Editing a minibinder against a DUF6966 domain-containing protein

The site on this DUF6966 domain-containing protein posed a mixed chemical problem. Acidic side chains, which are costly to remove from water, lay among hydrophobic groups and exposed loop backbone, and a binder had to accommodate them all.

Target sequence: MKSEIKKTVIDIVSILSNNDEHSWARTFEKLGSELDVDYEQALDALKGLYGGMGTFNDIILHKDGMPLMKENDELDNLRHILYNQLKSEINAL

Starting minibinder: DEALRRRIARAFRQQRTTVRVVARERGVDGSPDEAFLDEQARRVAAGDLSLVDEAFERLRSFVERNGLDADGNVEFYRDRIARQ

Predicted starting complex, target first:
């Protein structure tokens, strides 16, 4: 499960970096590396990005002021995959 | 019905991101448009859909007066609501 979560985080970092969301990309990159340091704390922190006042769900990737169709569909998919991975893994611990 | 309201409310919160991006690129203040969209997201979540079309027109007008593709922006968000 850890390796699958790390792969999903890497894919999220990549799509955010490639589409001008560098601050969010750094956030995910940091938490991705924390999975190897304090696994349970990193899982909780990643899931926390979705909750409450979290803005991860509100991210829309743009280029030249236009929302991107394909890239936002991919980000939606990655958001869904990661949330389910995190929920499942936290419940299994 | 509730699922539709949640999708519309989410789309309005996401439109705030477009307002921020356009405002930054054009050096203008988007705060009033963000506040309006945030309020409409809350109203839609509470079951008040009376101003949904006005909210979309607010986004269209903001994008158009800043010289960007207003029709494309509106169509993107309408499509997201329709697709879930």
């Amino acid at each position: 499960m850890k390796s699958e979560i790390k792969k999903t985080v890497i894919d999220i970092v990549s799509i955010l970096s490639n589409n001008d969301e560098h601050s969010w990309a750094r956030t995910f990159e940091k938490l991705g590396s924390e999975l190897d340091v304090d696994y349970e704390q990193a899982l909780d922190a990643l899931k926390g990005l979705y909750g409450g006042m979290g803005t991860f769900n509100d991210i829309i990737l743009h280029k030249d002021g236009m929302p991107l169709m394909k890239e936002n569909d991919e980000l939606d998919n990655l958001r869904h995959i990661l949330y389910n991975q995190l929920k499942s893994e936290i419940n299994a611990l | 019905d509730e699922a539709l309201r949640r999708r519309i409310a989410r789309a309005f919160r996401q439109q705030r991101t477009t307002v921020r991006v356009v405002a930054r690129e054009r050096g203008v203040d988007g705060s009033p448009d963000e506040a309006f969209l945030d309020e409409q997201a809350r109203r839609v979540a509470a079951g008040d859909l009376s101003l949904v079309d006005e909210a979309f027109e607010r986004l269209r007008s903001f994008v158009e007066r800043n010289g960007l593709d207003a029709d494309g922006n509106v169509e993107f968000y309408r499509d997201r609501i329709a697709r879930q």

The 84-residue binder faced the site mainly with helices 1 and 4. Each mutant was made from the incumbent, the best design so far, and compared with it. All structures and outcomes here came from computation, and none was measured.

The first mutant combined Q14L and F76I. In helix 1, binder Gln14 had hydrogen-bonded to the backbone of target Asn57 and rested against Asp58 and Ile60; in helix 4, Phe76 had covered target Ile60, Pro67 and Asn72. The pair was predicted to reduce affinity greatly. No reliable complex emerged, so the lost amide and the lost ring both remained possible causes.

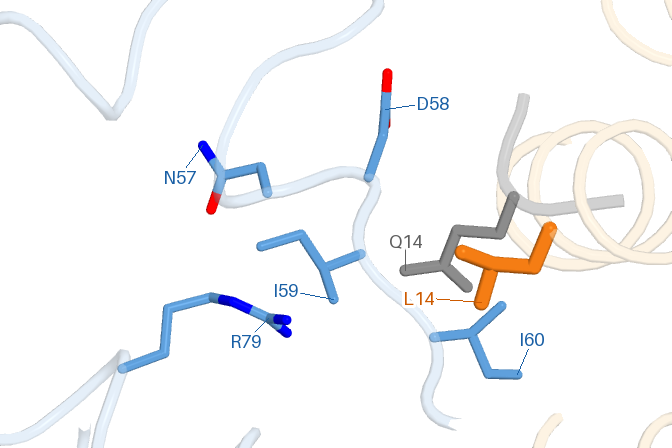
Q14L beside target Asn57, Asp58 and Ile60, with the old side chain gray, the new one orange and target residues blue. Here and below, any dashes link polar atoms that lie close in one sampled model; only those that persist from model to model count as bonds in the text.

Next came R13L, Y77W and R83E. Binder Arg13 and Arg83 had formed salt bridges with target Asp58 and Asp73, respectively, while Tyr77 had met target Ile60. For predicted binding, the combination was severely detrimental. Its placement was too uncertain to interpret, though removing positive charge opposite acids plausibly hurt.

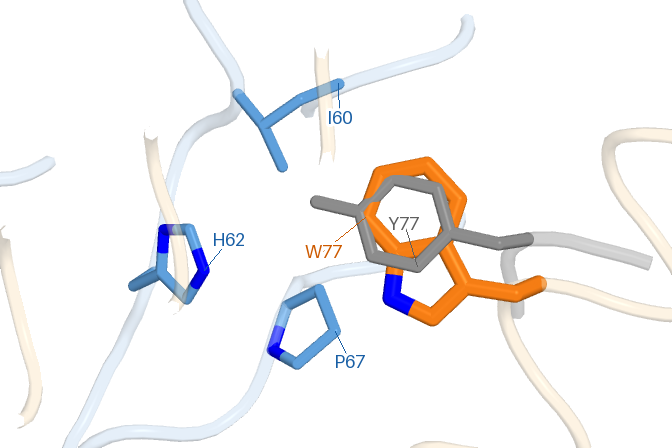
Y77W near target Ile60, His62 and Pro67.

R10K and T17S both altered helix 1, where Arg10 had sat near the like charge of target Arg79, and Thr17 had hydrogen-bonded to the backbone of target Asp58. The computed binding outlook was positive, and this mutant became the incumbent. Lys10 only grazed target Asn57, while Ser17 nestled against target Ile60 and bonded to its backbone. Reduced repulsion or the relocated hydrogen bond could have helped.

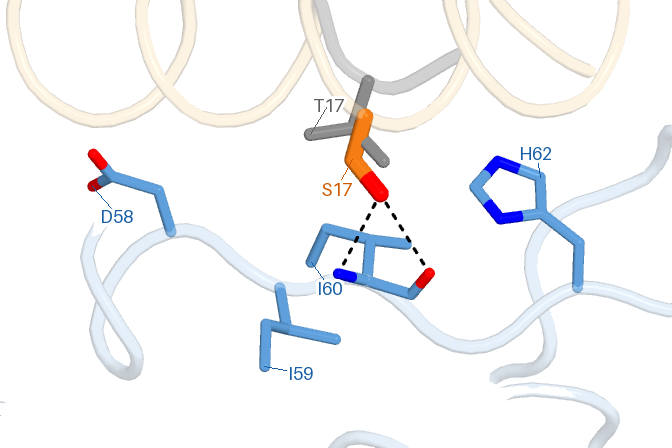
T17S among target Asp58, Ile59 and Ile60.

The reversion S17T came with T18S and G72A. Binder Ser17 had engaged target Ile60, Thr18 had both hydrogen-bonded to and leaned on target His62, and Gly72 had brushed target Met66. When binding was modelled, the result was a loss relative to the incumbent. Thr17 returned to the backbone of target Asp58, Ser18 kept only its hydrogen bond, and Ala72 added little. Looser helix 1 packing was a likely cause.

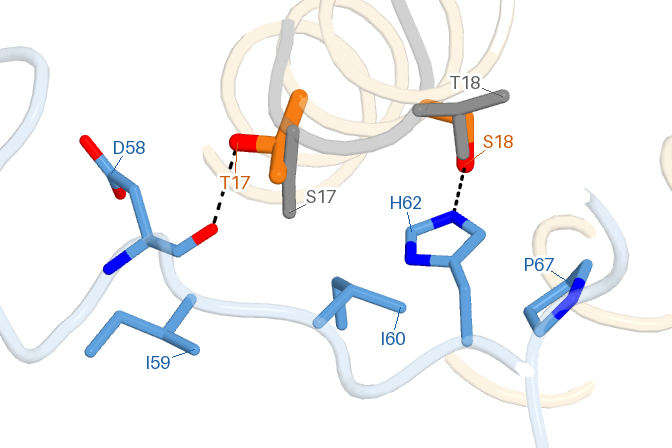
S17T and T18S beside target Asp58, Ile60 and His62.

R13A, L68Q and R80M followed. Binder Arg13 had paired with target Asp58, loop residue Leu68 had skimmed target Asp64 and Gly65, and Arg80 had lain against target Ile60 while bridging to Asp76. These edits were predicted to weaken affinity sharply. Ala13 met target Met53, Gln68 stayed peripheral, and Met80 found no lasting partner. Binder Arg16 also lost a bridge to target Asp58, suggesting a broad failure of charge pairing.

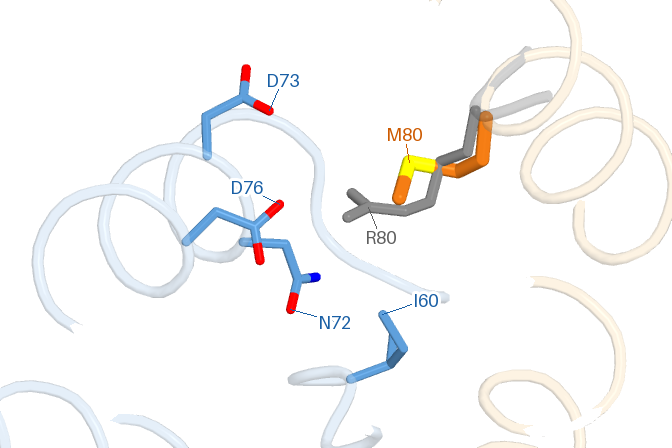
R80M near target Ile60 and Asp76.

Q14N, F76L and R80T shortened binder side chains that had surrounded target Ile60 and reached target Asn57, Pro67 and Asp76, respectively. For modelled binding, the set was highly detrimental. No dependable bound arrangement was found; perhaps the shorter residues could not span the gap.

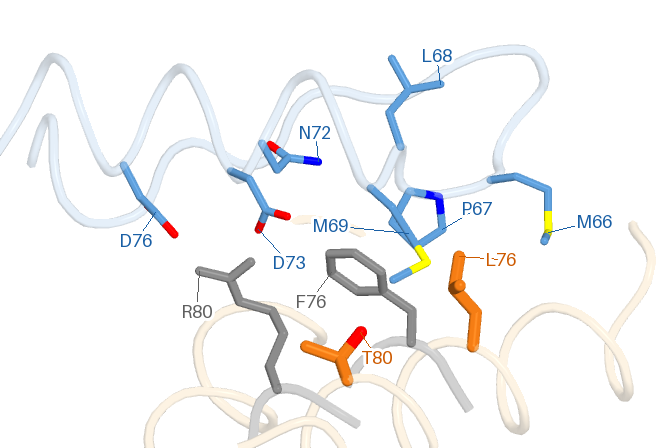
F76L and R80T beside target Pro67, Asn72 and Asp76.

Another mutant carried V21T, P32A and N73S. Binder Val21 had touched target His62, Pro32 in helix 2 had lacked a steady partner, and Asn73 had bonded to the backbone of target Gly65 and contacted Pro67. The predicted outlook for binding was favorable, making this the incumbent. Thr21 retained its contact, Ala32 stayed unengaged, and Ser73 only brushed the target. However, binder Val22 and Leu68 now met target Gly65, and binder Asp69 met target Met66. The smaller serine may have let this loop settle closer.

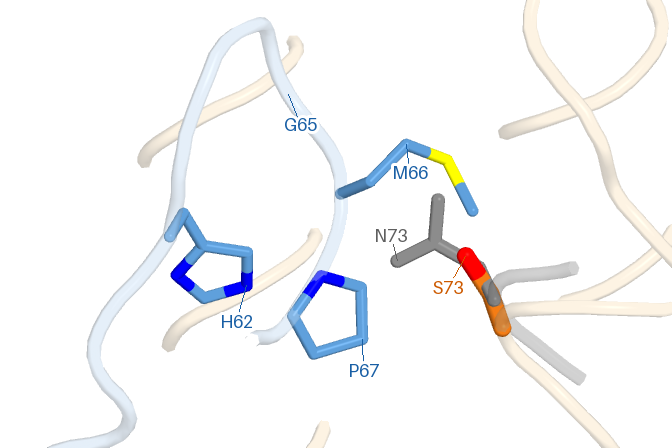
N73S alongside target Gly65, Met66 and Pro67.

D79R and Q84R changed the binder's C-terminal region, where Asp79 had grazed target Met69 and Gln84 had grazed target Asp76. Computed binding came out about level with the incumbent, which was retained. Binder Arg79 lay against target Met69 and Arg84 had no stable contact. Binder Arg80 slipped off target Ile60, possibly cancelling any benefit.

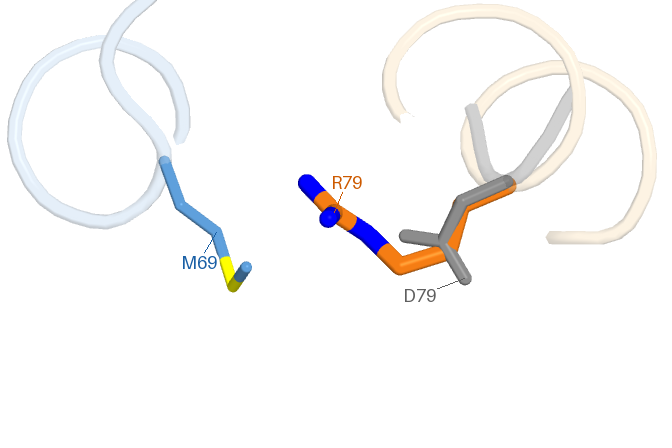
D79R beside target Met69.

R13Y, T18Y and Y77W placed large aromatics where the binder had contacted target Asp58, His62 and Ile60, respectively. They were predicted to lower affinity substantially. Tyr13 could not form the salt bridge, Tyr18 reached target Gly65 and Pro67, and Trp77 stayed on target Ile60. Binder Ser17 lost its hold on that isoleucine, suggesting that the bulk displaced helix 1.

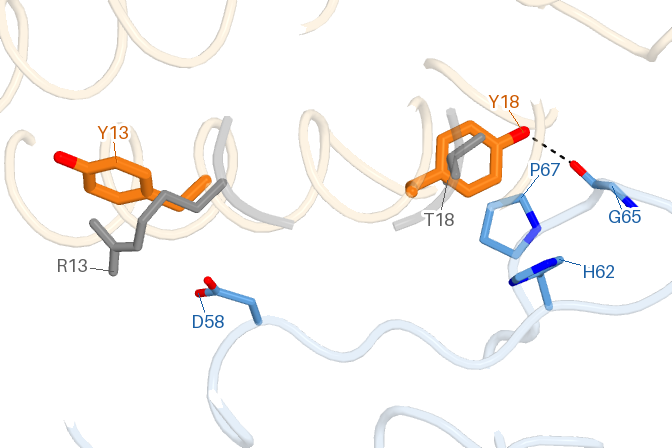
T18Y and R13Y among target Asp58, His62, Gly65 and Pro67.

D79L and R80H altered neighbors in helix 4: Asp79 had barely reached target Met69, and Arg80 had engaged target Ile60 and Asp76. For expected binding, the pair was detrimental. Leu79 rested on target Met69 and His80 on target Ile60, but the salt bridge vanished. Histidine, shorter and mostly uncharged, probably could not replace arginine's ionic role.

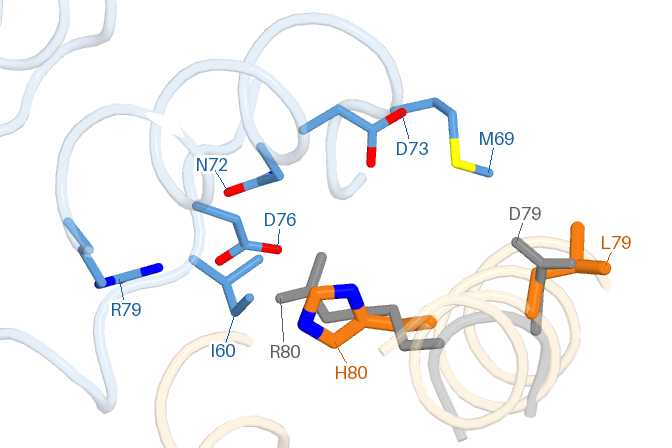
R80H and D79L near target Ile60, Met69 and Asp76.

Q15M, G72E and D79R were tried together. Binder Gln15 had made no steady contact, while Gly72 and Asp79 had only skimmed target Met66 and Met69. The modelled binding outlook was positive, and the mutant became the incumbent. Met15 remained unengaged, but binder Glu72 and Arg79 packed against those methionines, as the carbon stems of charged residues can. Binder Leu68 also reached target Met66, and binder Arg83 added a bridge to target Asp76. Better methionine coverage plausibly helped, although D79R had brought no gain alongside Q84R.

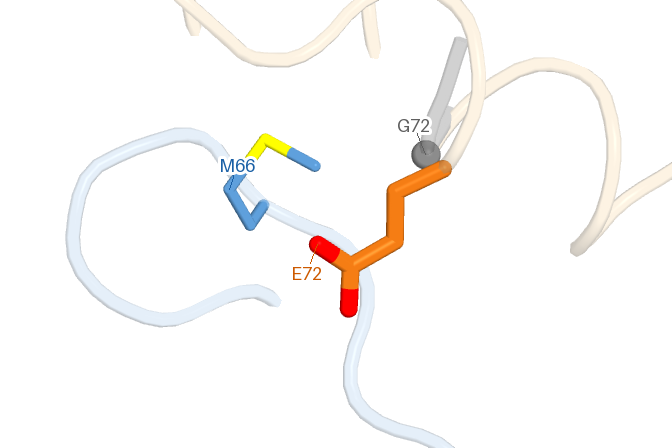
G72E beside target Met66.

R13V, R80Y and R83N replaced binder arginines that had collectively paired with target Asp58, Asp73 and Asp76. The binding prediction showed a large loss against the incumbent. Val13 contacted target Met53 and Asp58, Tyr80 touched target Ile60 and Asn72 and hydrogen-bonded to Asp76, and Asn83 disengaged. Neutral contacts apparently made poor substitutes for salt bridges.

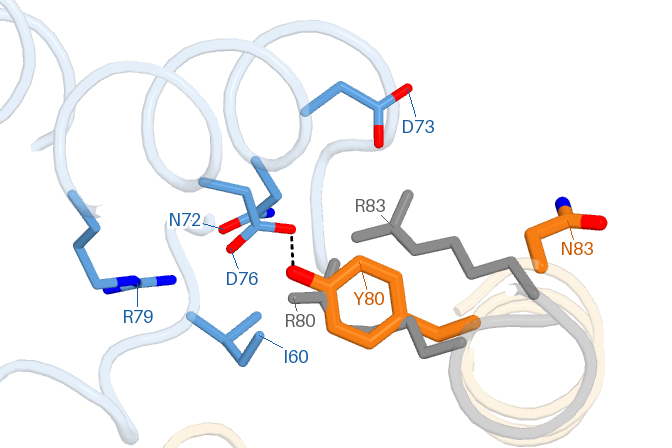
R80Y and R83N near target Ile60, Asp73 and Asp76.

T18S reappeared with L49P. Binder Thr18 had bonded to and packed against target His62, while loop residue Leu49 had lacked a stable target contact. The edits were predicted to reduce affinity. Ser18 again kept only the hydrogen bond, and binder Ser17 lost its packing against target Ile60. Threonine's methyl group probably mattered, although Pro49, still unengaged, might have strained the binder.

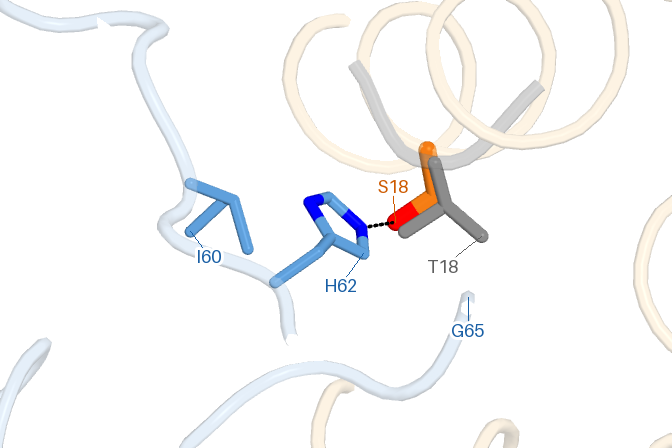
T18S beside target Ile60, His62 and Gly65.

S17Y, T18L and R42E came next. Binder Ser17 and Thr18 had hydrogen-bonded to target Ile60 and His62, whereas Arg42 in helix 2 had no steady partner. For computed binding, the change was unfavorable. Tyr17 bonded to target Glu21 instead, Leu18 offered target His62 only packing, and Glu42 stayed unengaged. Binder Tyr77 and Arg80 left target Ile60, so the larger residues may have pried the interface apart.

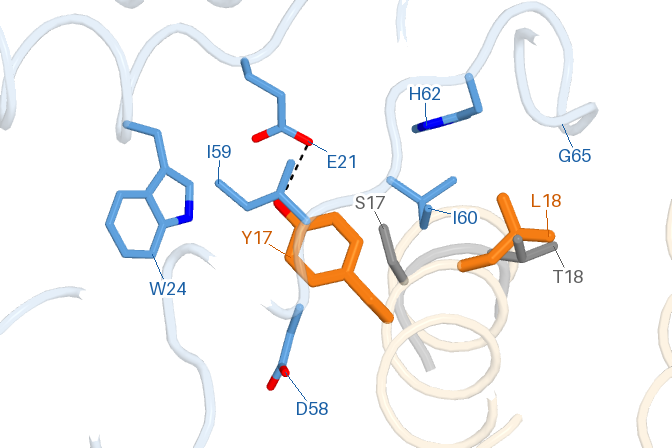
S17Y and T18L among target Glu21, Asp58, Ile60 and His62.

K10Q, S17M and Y77V changed binder Lys10, which had grazed target Asn57, and Ser17 and Tyr77, which had both contacted target Ile60. The predicted binding outlook was strongly negative. Gln10 gained a bond to the backbone of target Asn57, but Met17 made only glancing contacts and Val77 no steady ones. Uncovering target Ile60 likely outweighed the new bond.

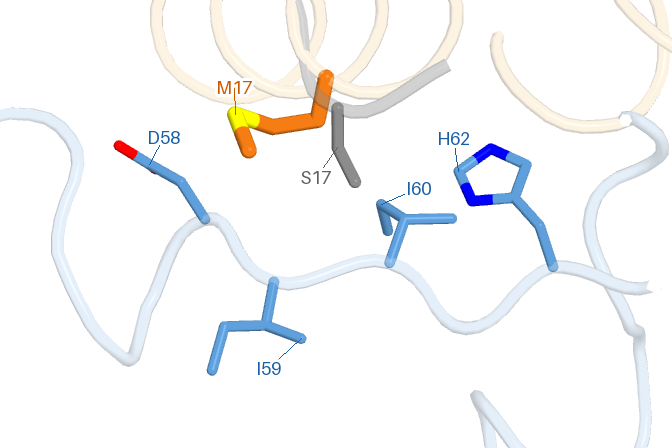
S17M near target Asp58, Ile60 and His62.

R13A was then combined with Q14D and R42Y. Binder Arg13 had paired with target Asp58, Gln14 had bonded to the backbone of target Asn57, and Arg42 had been unengaged. Modelled binding showed a loss relative to the incumbent. Neither Ala13 nor Tyr42 held the target, and Asp14, though touching target Ile60, sat close to target Asp58. Attraction had probably given way to repulsion, but the contacts did not explain why other mutants lacking Arg13 fared still worse.

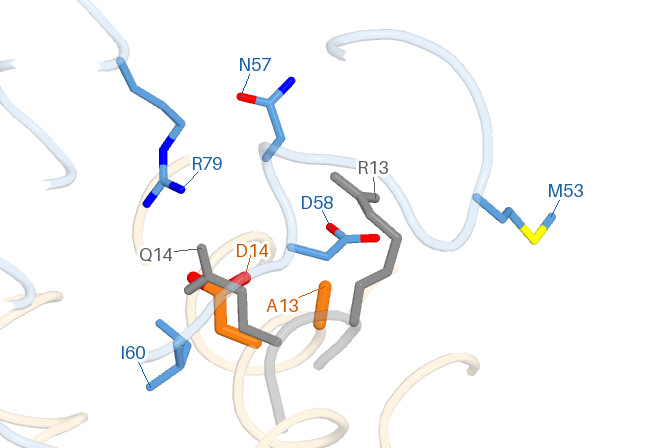
Q14D and R13A beside target Asn57, Asp58 and Ile60.

D69V, Y77N and R79A followed. Binder loop residue Asp69 had brushed target Met66, while binder Tyr77 and Arg79 had covered target Ile60 and Met69. The edits were predicted to cut affinity drastically. The complex could not be modelled with confidence, leaving lost helix 4 packing as a tentative explanation.

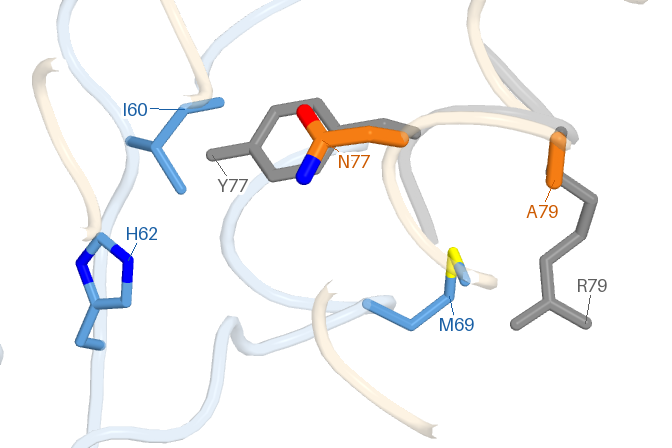
Y77N and R79A near target Ile60, His62 and Met69.

Another mutant joined R16H, T21S and S73R. Binder Arg16 had bridged to target Asp58, Thr21 had leaned on target His62, and Ser73 had skimmed target Met66 and Pro67. For predicted binding, the set was very damaging. His16 disengaged, Ser21 kept its contact, and Arg73 pressed against the target loop, bonding to its Gly65 backbone. Binder Glu25 lost its own bond there and sat near the like charge of target Asp64. Either this rearrangement or the missing bridge could have been responsible.

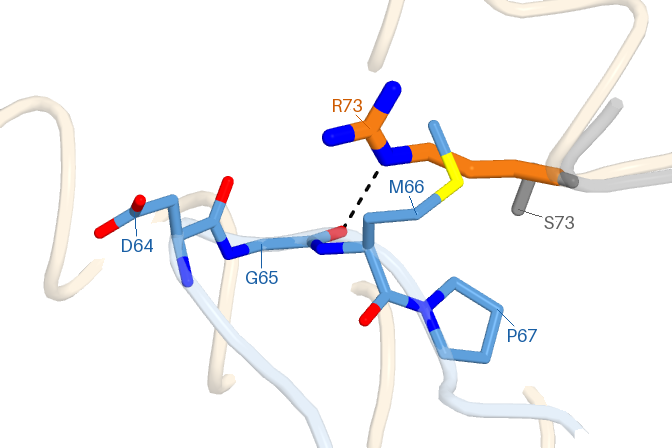
S73R alongside target Asp64, Gly65, Met66 and Pro67.

F76I, R79L and R80S all lay in helix 4. Binder Phe76 had covered target Ile60, Pro67 and Asn72, binder Arg79 had met target Met69, and Arg80 had engaged target Ile60 and Asp76. Computed binding fell far below the incumbent's. Ile76 contacted target Pro67 and Met69, Leu79 barely reached that methionine, and Ser80 had no lasting partner. Abandoning target Ile60 and the salt bridge from position 80 probably contributed.

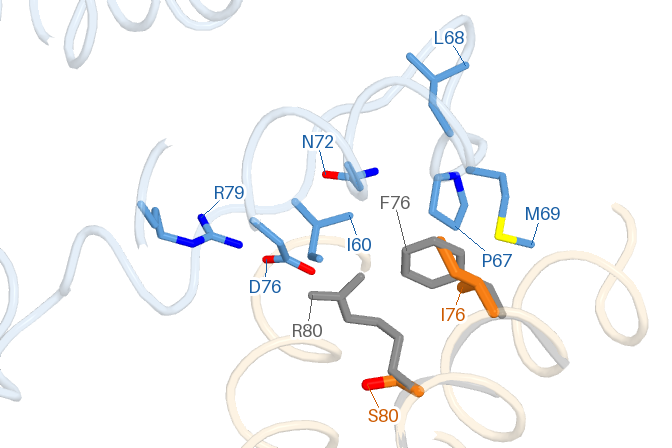
F76I and R80S among target Ile60, Pro67, Met69 and Asp76.

The best design overall carried R10K, Q15M, T17S, V21T, P32A, G72E, N73S and D79R. It was predicted to bind far better than the starting design, with a confidently modelled interface.

Final sequence: DEALRRRIAKAFRQMRSTVRTVARERGVDGSADEAFLDEQARRVAAGDLSLVDEAFERLRSFVERNGLDADESVEFYRRRIARQ

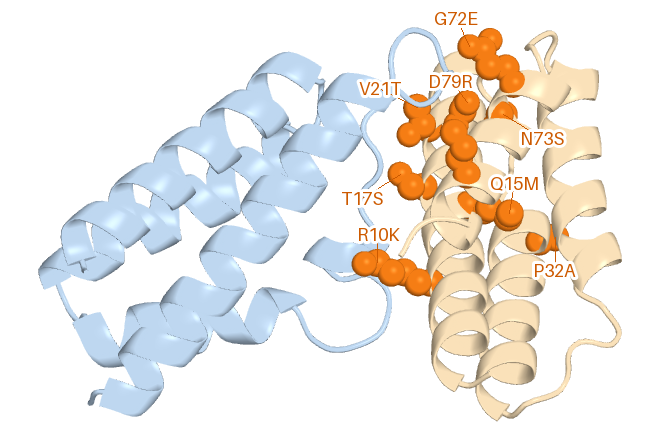
The final complex, with the target pale blue, the binder pale orange and side chains differing from the start as orange spheres.

The predictions favored a binder that surrounded target Ile60 and paired with the nearby acids. Binder Gln14, Phe76, Tyr77 and Arg80 enclosed the isoleucine, while arginines at binder positions 13 and 16 met target Asp58, and those at 80 and 83 served target Asp76 and Asp73. Small hydroxyl residues suited helix 1: serine at 17 for the backbone of target Ile60, and threonines at 18 and 21 against target His62. Binder Glu25 bonded to the backbone of target Gly65. Nearby, the favored pattern was a small side chain at binder position 73 and long ones at 72 and 79, lying against target Met66 and Met69.

Because edits came in groups, these preferences remained inferences. The predictions argued against neutralizing the salt-bridging arginines, placing an acid beside target Asp58, trading the aromatics at binder positions 76 and 77 for smaller residues, or crowding positions 17 and 18.